# Shaping a nanobody against a Vibrio Hpt domain

A single tryptophan, the only one in the sequence, marks a mostly helical site on the target, an Hpt domain-containing protein from Vibrio. The binder is a 125-residue nanobody, whose binding loops are called CDR1, CDR2 and CDR3. Nothing here is measured: the structures and the changes in binding all come from a model's predictions for each variant.

Target sequence: PADMQHHMATVYLETMTEDLEALKAHLHEPKHLLQTVHKIKGGLAQIGLERIHQSALLTEQLGRSDSPLYQTALERLITDLELSVNDVHHWVTQHT

Starting nanobody: QVQLVESGGGVVQTGDSLMLSCTVSGHISILRSIGWFRQTPRKQREFVAAIKLVTDRTIYGNSVKGRFTVSRDNAKNMVYLRMNSLKPEDTAVYFCAVLKYLLEDSDPLAQADYWGQGTQVTVSS

Structure prediction before any mutation:
């Protein structure tokens, strides 16, 4: 239903915009971002962004293992999240 | 629950135009895309075009860019593929499908969850 779609979009914007800014602001200290990545992973599973959810899962695993790939995975996750936030924001502005 | 039904296929001549329709029933998240694919015997399905439901942004396969247009009518839950300047090489069964959220490097075929039954398009010389 249309009201459910708008609700889900609004909740996504409210929560993901804050988390995305935290990732960008603290990218220089990526080990401090594991809680934020975990939270983002949970939110993506709820809205059906399966491929970005898989990226967040991999990013979390790389961070927990101190992989040299963690920084790159974080940057990719940020890029993908920015696309989705921009798309959802656009949709909300067209259906307000 | 989600169902897709293609229509509008037929036999046309080289240079003709044809419009295919995909009727979408059931609930689909705004984060999904609807894509068009085509298949000839002995080949895998080839991506033709897609439309992202969240933005109406469109994506085209290289072989059809400039000739085909994907669009939709939200009020009717319909997605269309308008095919102009048809060639014998466009002869195929055309399918619509529901796709997961598309990223810039997505392979649209790999993202397809639900498929329609297909409609035949035949382009004569």
């Amino acid at each position: 239903p249309a009201d459910m779609q708008h609700h889900m979009a609004t909740v996504y914007l409210e929560t993901m915009t804050e988390d995305l800014e935290a990732l960008k602001a603290h990218l220089h200290e990526p080990k401090h971002l594991l809680q934020t990545v975990h939270k983002i992973k949970g939110g993506l599973a709820q809205i059906g962004l399966e491929r970005i959810h898989q990226s967040a899962l991999l990013t979390e695993q790389l961070g927990r293992s101190d992989s040299p790939l963690y920084q790159t995975a974080l940057e990719r996750l940020i890029t993908d999240l920015e696309l989705s936030v921009n798309d959802v924001h656009h949709w909300v502005t067209q259906h307000t | 629950q989600v169902q897709l039904v293609e229509s509008g296929g037929g036999v046309v001549q080289t240079g003709d135009s044809l419009m295919l329709s995909c009727t979408v029933s059931g609930h689909i998240s705004i984060l999904r895309s609807i894509g068009w694919f085509r298949q000839t015997p002995r080949k895998q399905r080839e991506f033709v075009a897609a439309i992202k439901l969240v933005t109406d942004r469109t994506i085209y396969g290289n072989s059809v860019k400039g000739r085909f247009t994907v669009s939709r009518d939200n009020a009717k839950n319909m997605v269309y593929l308008r095919m102009n300047s048809l060639k014998p090489e466009d002869t195929a069964v055309y399918f619509c499908a529901v796709l997961k959220y598309l990223l810039e490097d997505s392979d649209p075929l790999a993202q397809a969850d639900y498929w329609g039954q297909g409609t035949q398009v035949t382009v004569s010389s």

Numbering runs sequentially along each chain, with no antibody scheme. Every mutation is in the nanobody and is compared with the reference, the best design up to that point.

## 1. L53M

What happens when methionine replaces this CDR2 leucine?

Prediction: A large loss. L53 only grazes the target's W91, yet with methionine the model cannot place the nanobody reliably. So faint a contact does not explain the result; leucine may help shape the loop.

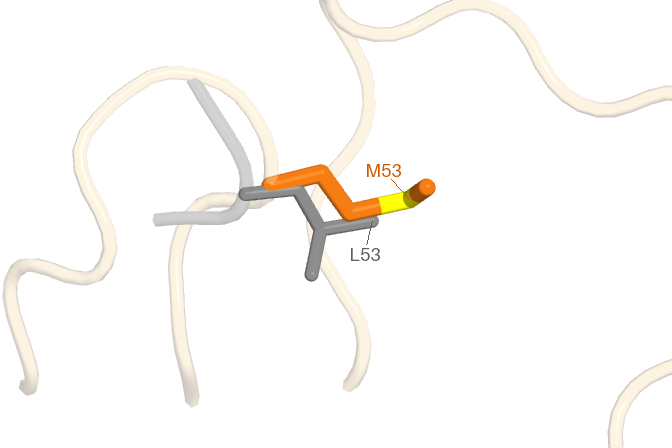
L53M, with no target residue near enough to draw; close-ups show the old side chain in gray, the new in orange and target residues in blue. These views use one predicted model apiece and draw its polar contacts as dashes; the text counts only contacts that most of the models share.

## 2. L103N

How does a polar asparagine compare with leucine in CDR3?

Prediction: It is expected to hurt badly. L103 rests against the target's R51, I52 and D80, while the variant's placement is uncertain. Leucine probably covers I52 and the carbon stems of its charged neighbours, a job that suits an amide poorly.

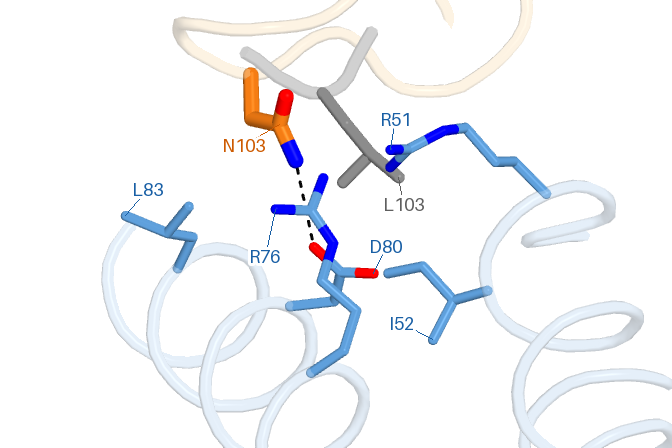
L103N with target residues R51, I52, R76, D80 and L83.

## 3. L102I

Does it matter where this CDR3 side chain branches?

Prediction: The mutation is predicted to be neutral, and the reference stays. Leucine and isoleucine both just brush the target's L83. Their similar size and hydrophobicity seem to make them interchangeable here.

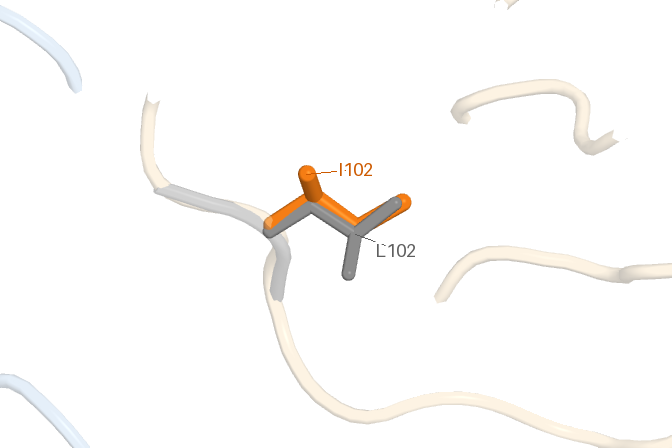
L102I, with no target residue near enough to draw.

## 4. Y101W

What does a larger ring do in CDR3?

Prediction: It comes out far behind in the prediction. Y101 lies against the target's L49, I52, L83, S84 and D87, and hydrogen-bonds to D87 and the backbone of L83 and S84. Tryptophan yields no dependable arrangement, perhaps because it is bulkier and lacks tyrosine's hydroxyl.

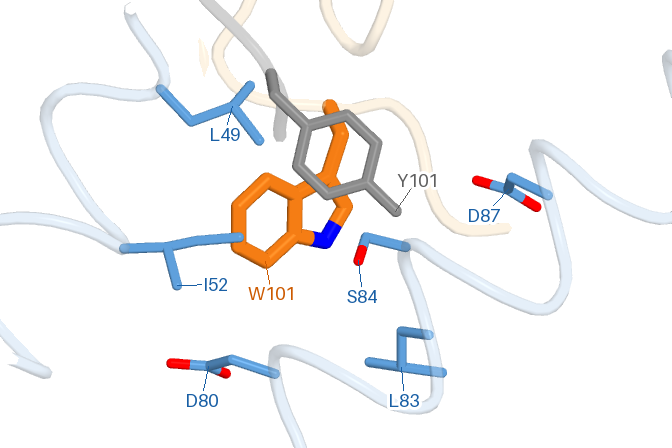
Y101W with target residues L49, I52, D80, L83, S84 and D87.

## 5. E104D

What follows from shortening an acidic CDR3 side chain by one carbon?

Prediction: A predicted gain, making this the new reference. E104 has no lasting contact with the target, and D104 only skims the target's L83. That hardly accounts for the gain, which may instead reflect the loop's preferred shape.

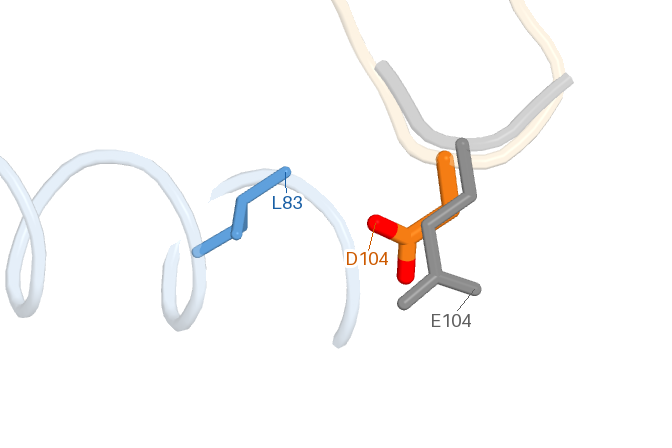
E104D with target residue L83.

## 6. V54P

How does proline fare in CDR2?

Prediction: It is predicted to be strongly deleterious. V54 sits against the target's D87 and W91, and with proline the complex becomes uncertain. Proline restricts the backbone and removes its amide hydrogen, which could distort the turn that presents these contacts.

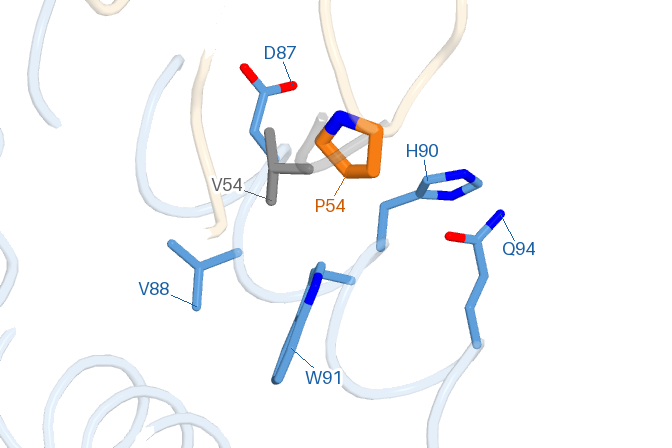
V54P with target residues D87, V88, H90, W91 and Q94.

## 7. T55K

What does an added positive charge in CDR2 do?

Prediction: A large predicted loss. T55 leans on the target's D87; lysine keeps that contact, adds a salt bridge to it and reaches the target's H90. These contacts do not explain the loss. Possibly the new charge competes with the nanobody's K52, which pairs with D87 in the starting design.

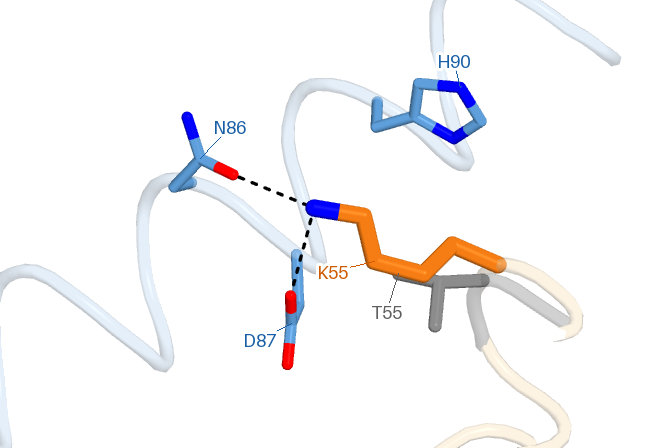
T55K with target residues N86, D87 and H90.

## 8. Y101L

How does leucine compare with the CDR3 tyrosine?

Prediction: It is expected to hurt severely. The model finds no trustworthy fit. Leucine could in principle meet the target's L49 and I52, but its side chain cannot hydrogen-bond to D87 or the nearby backbone.

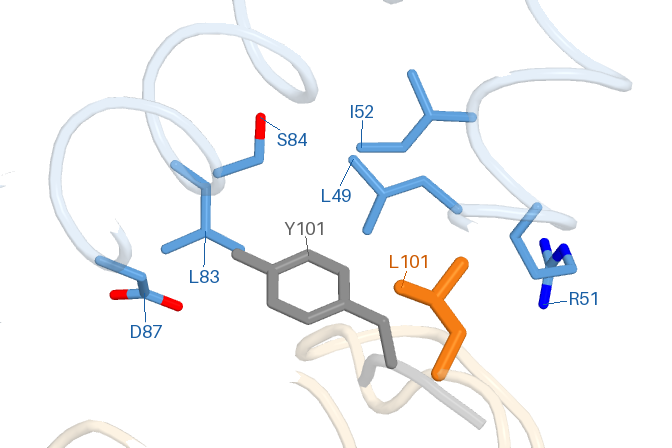
Y101L overlaid on the earlier design's pose, with target residues L49, I52, L83, S84 and D87.

## 9. Y101F

What if the ring stays and only the hydroxyl goes?

Prediction: Another large loss, with the nanobody's position left in doubt. This is the cleanest test of the hydroxyl, and it suggests that tyrosine's hydrogen bonds to the target's L83, S84 and D87 matter beyond the ring's packing.

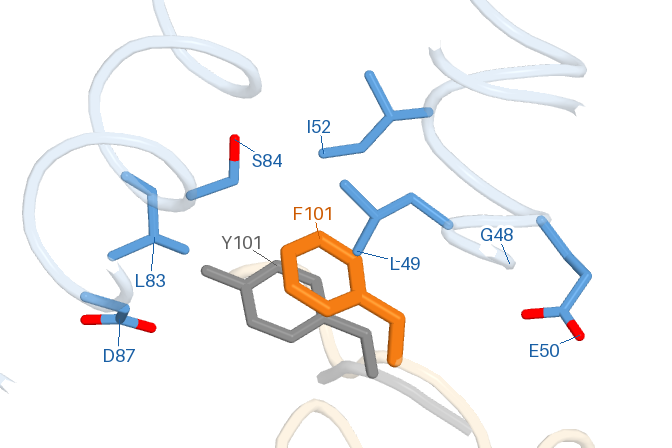
Y101F overlaid on the earlier design's pose, with target residues L49, I52, L83, S84 and D87.

## 10. Y101I

How does isoleucine fare at the same position?

Prediction: It falls far behind in the prediction, and no convincing complex forms. Isoleucine branches close to the backbone and likely lacks both the reach and the polar tip to span from the target's L49 to D87.

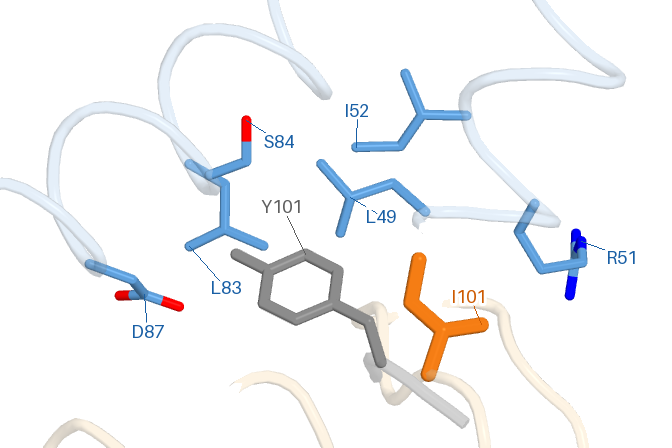
Y101I overlaid on the earlier design's pose, with target residues L49, I52, L83, S84 and D87.

## 11. Y101N

What about a small side chain that can hydrogen-bond?

Prediction: Asparagine is predicted to be highly deleterious. The binding arrangement is again unresolved. Polarity alone seems insufficient: the amide is probably too short to replace tyrosine's bonds and offers little to the target's L49 and I52.

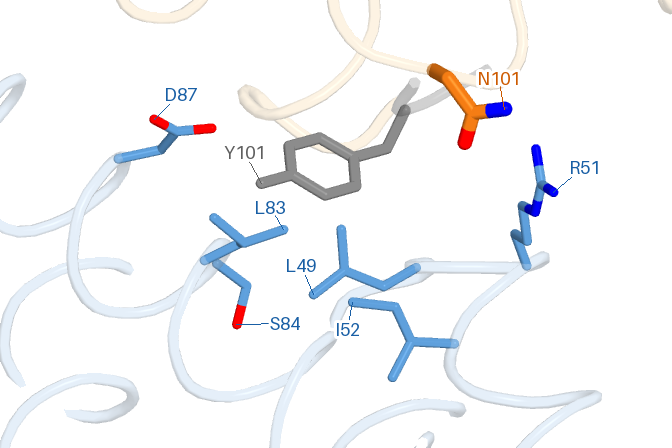
Y101N with target residues L49, I52, L83, S84 and D87.

## 12. I30F

What does an aromatic ring do in CDR1?

Prediction: It is expected to help, and joins E104D in the reference. I30 touches the target's W91 and makes a backbone hydrogen bond with Q5. F30 keeps both and also lies against the target's Q5 and A9. The broader ring plausibly covers more of the surface beside the tryptophan.

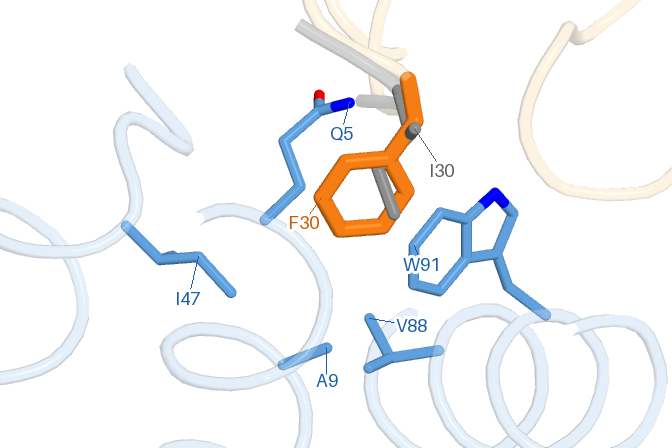
I30F with target residues Q5, A9, I47, V88 and W91.

## 13. L102S

How does a small, polar serine compare with this CDR3 leucine?

Prediction: A large predicted loss. Serine trades a glancing contact with the target's L83 for a hydrogen bond to R51. The nanobody's L103 now meets L83 and its D104 pairs with R51, but Y101 loses its bonds to the L83 and S84 backbone, and D105 its salt bridge to the target's R76. Since isoleucine is tolerated, hydrophobic bulk here may keep the loop, and thus the tyrosine, in position.

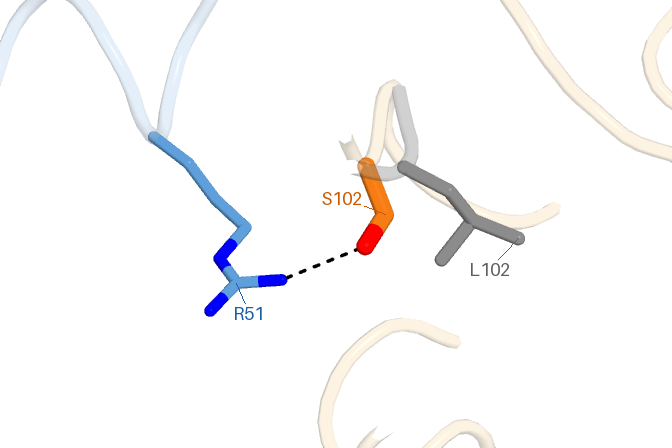
L102S with target residue R51.

## 14. F30D

What happens when the CDR1 ring becomes an acid?

Prediction: It is expected to hurt greatly. F30 covers the target's Q5, A9 and W91, whereas aspartate leaves the model unsure how the proteins meet. Burying a charge against this uncharged patch is likely costly, consistent with both isoleucine and phenylalanine fitting there.

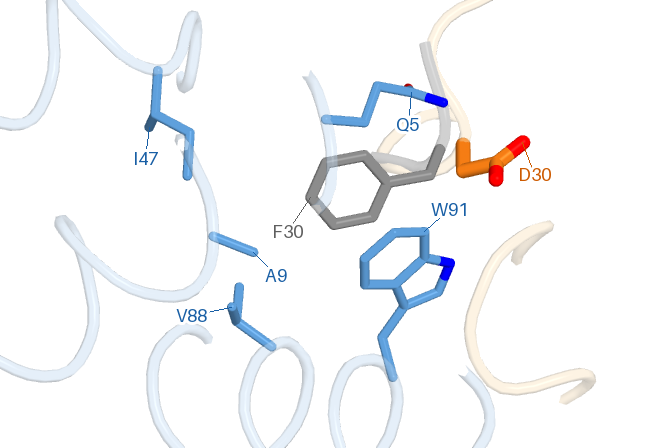
F30D overlaid on the earlier design's pose, with target residues Q5, A9, I47, V88 and W91.

## 15. I34V

What is the effect of trimming one carbon from this CDR1 residue?

Prediction: No real change, so the reference is kept. Neither isoleucine nor valine touches the target consistently, and the nanobody apparently absorbs so conservative a mutation.

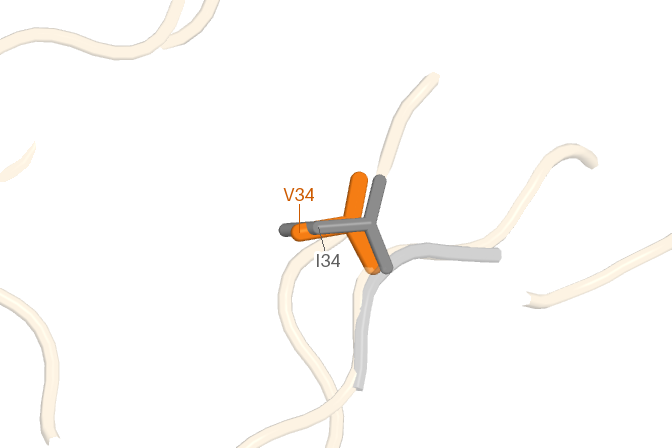
I34V, with no target residue near enough to draw.

## 16. Y101I

How does isoleucine at 101 fare now that the reference carries F30?

Prediction: It again comes out far behind in the prediction, without a reliable placement. The added CDR1 packing does not appear to compensate for removing tyrosine from the target's L49, I52, S84 and D87.

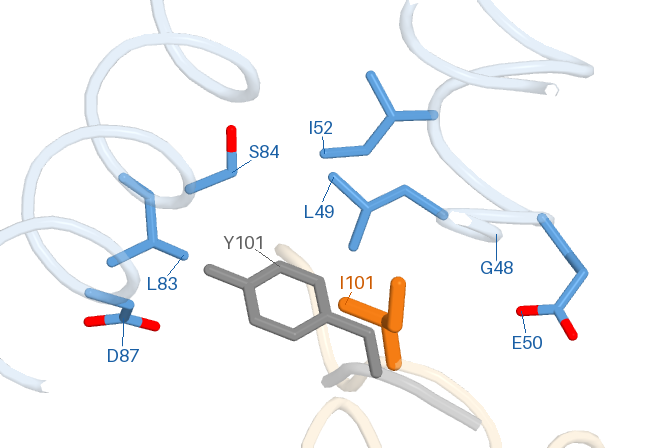
Y101I overlaid on the earlier design's pose, with target residues L49, I52, L83, S84 and D87.

## 17. Y101F

And phenylalanine at 101, on this same reference?

Prediction: A large loss once more, with the complex uncertain. The same result in two backgrounds strengthens the inference that the hydroxyl anchors CDR3 to the target's D87 and neighbouring backbone.

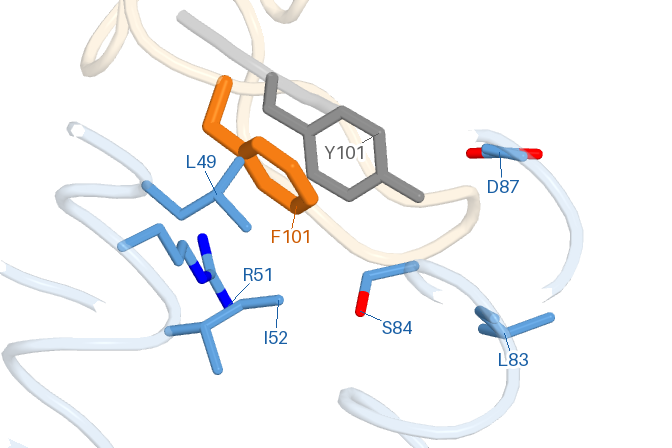
Y101F with target residues L49, I52, L83, S84 and D87.

## 18. D105P

What does proline do in place of this CDR3 aspartate?

Prediction: It is predicted to be strongly deleterious. D105 forms a salt bridge with the target's R76, while proline makes no stable contact. The missing charge and a stiffer backbone could each contribute, and this trial cannot separate them.

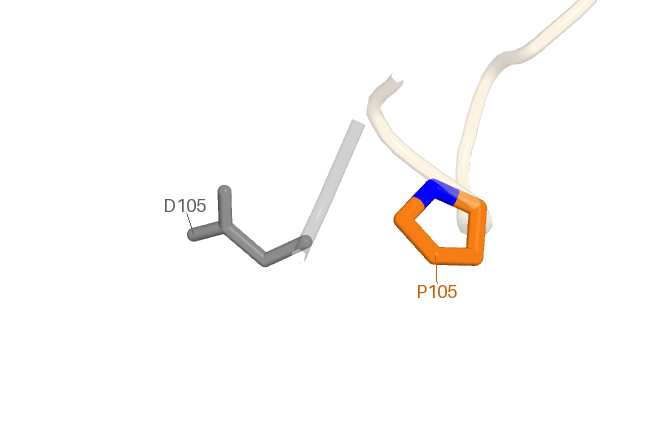
D105P, with the old binder overlaid on the new pose and no target residue near enough to draw.

## 19. L109A

What follows from reducing a later CDR3 leucine to alanine?

Prediction: It comes out ahead in the prediction and becomes the reference. Neither side chain holds a contact with the target, so the effect is probably indirect, through a shift in the loop. The nanobody's K100 now rests on the target's R51, and Y101 gains a backbone hydrogen bond with it. D105 loses its salt bridge to R76, so that particular pairing seems dispensable.

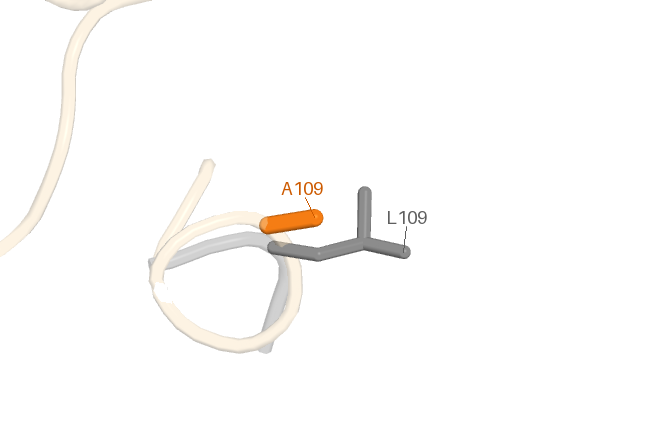
L109A, with no target residue near enough to draw.

## The resulting design

The best design carries I30F, E104D and L109A. It comes out far ahead of the start in the prediction, and its interface is modelled with confidence.

Final nanobody: QVQLVESGGGVVQTGDSLMLSCTVSGHISFLRSIGWFRQTPRKQREFVAAIKLVTDRTIYGNSVKGRFTVSRDNAKNMVYLRMNSLKPEDTAVYFCAVLKYLLDDSDPAAQADYWGQGTQVTVSS

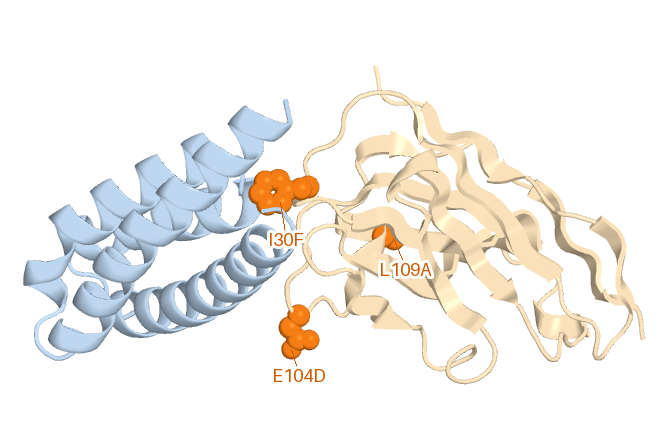
The whole final complex, with the target pale blue, the binder pale orange and side chains that differ from the start as orange spheres.

## What this target wants from a binder

The predictions favor tyrosine at nanobody position 101, with its ring against the target's L49 and I52 and hydrogen bonds to L83, S84 and D87. Every replacement tried brings a large predicted loss. Nearby they favor leucine or isoleucine at 102, leucine at 103 against the target's I52, aspartate at 104 and alanine at 109.

Around the target's W91, they favor hydrophobic side chains: phenylalanine at 30 and valine at 54, with leucine kept at 53. The nanobody's L31 also covers the target's I47 and L49.

Charges complete the modelled interface: the nanobody's R32, K52 and D105 pair with the target's E50, D87 and R51, respectively. Of these three nanobody positions, only 105 is tested.

The predictions argue against proline at 54 or 105, an acid at 30, methionine at 53, small polar residues at 102 or 103, and lysine at 55. An added salt bridge or hydrogen bond can accompany a large predicted loss, so each new contact is best judged by how the whole interface responds.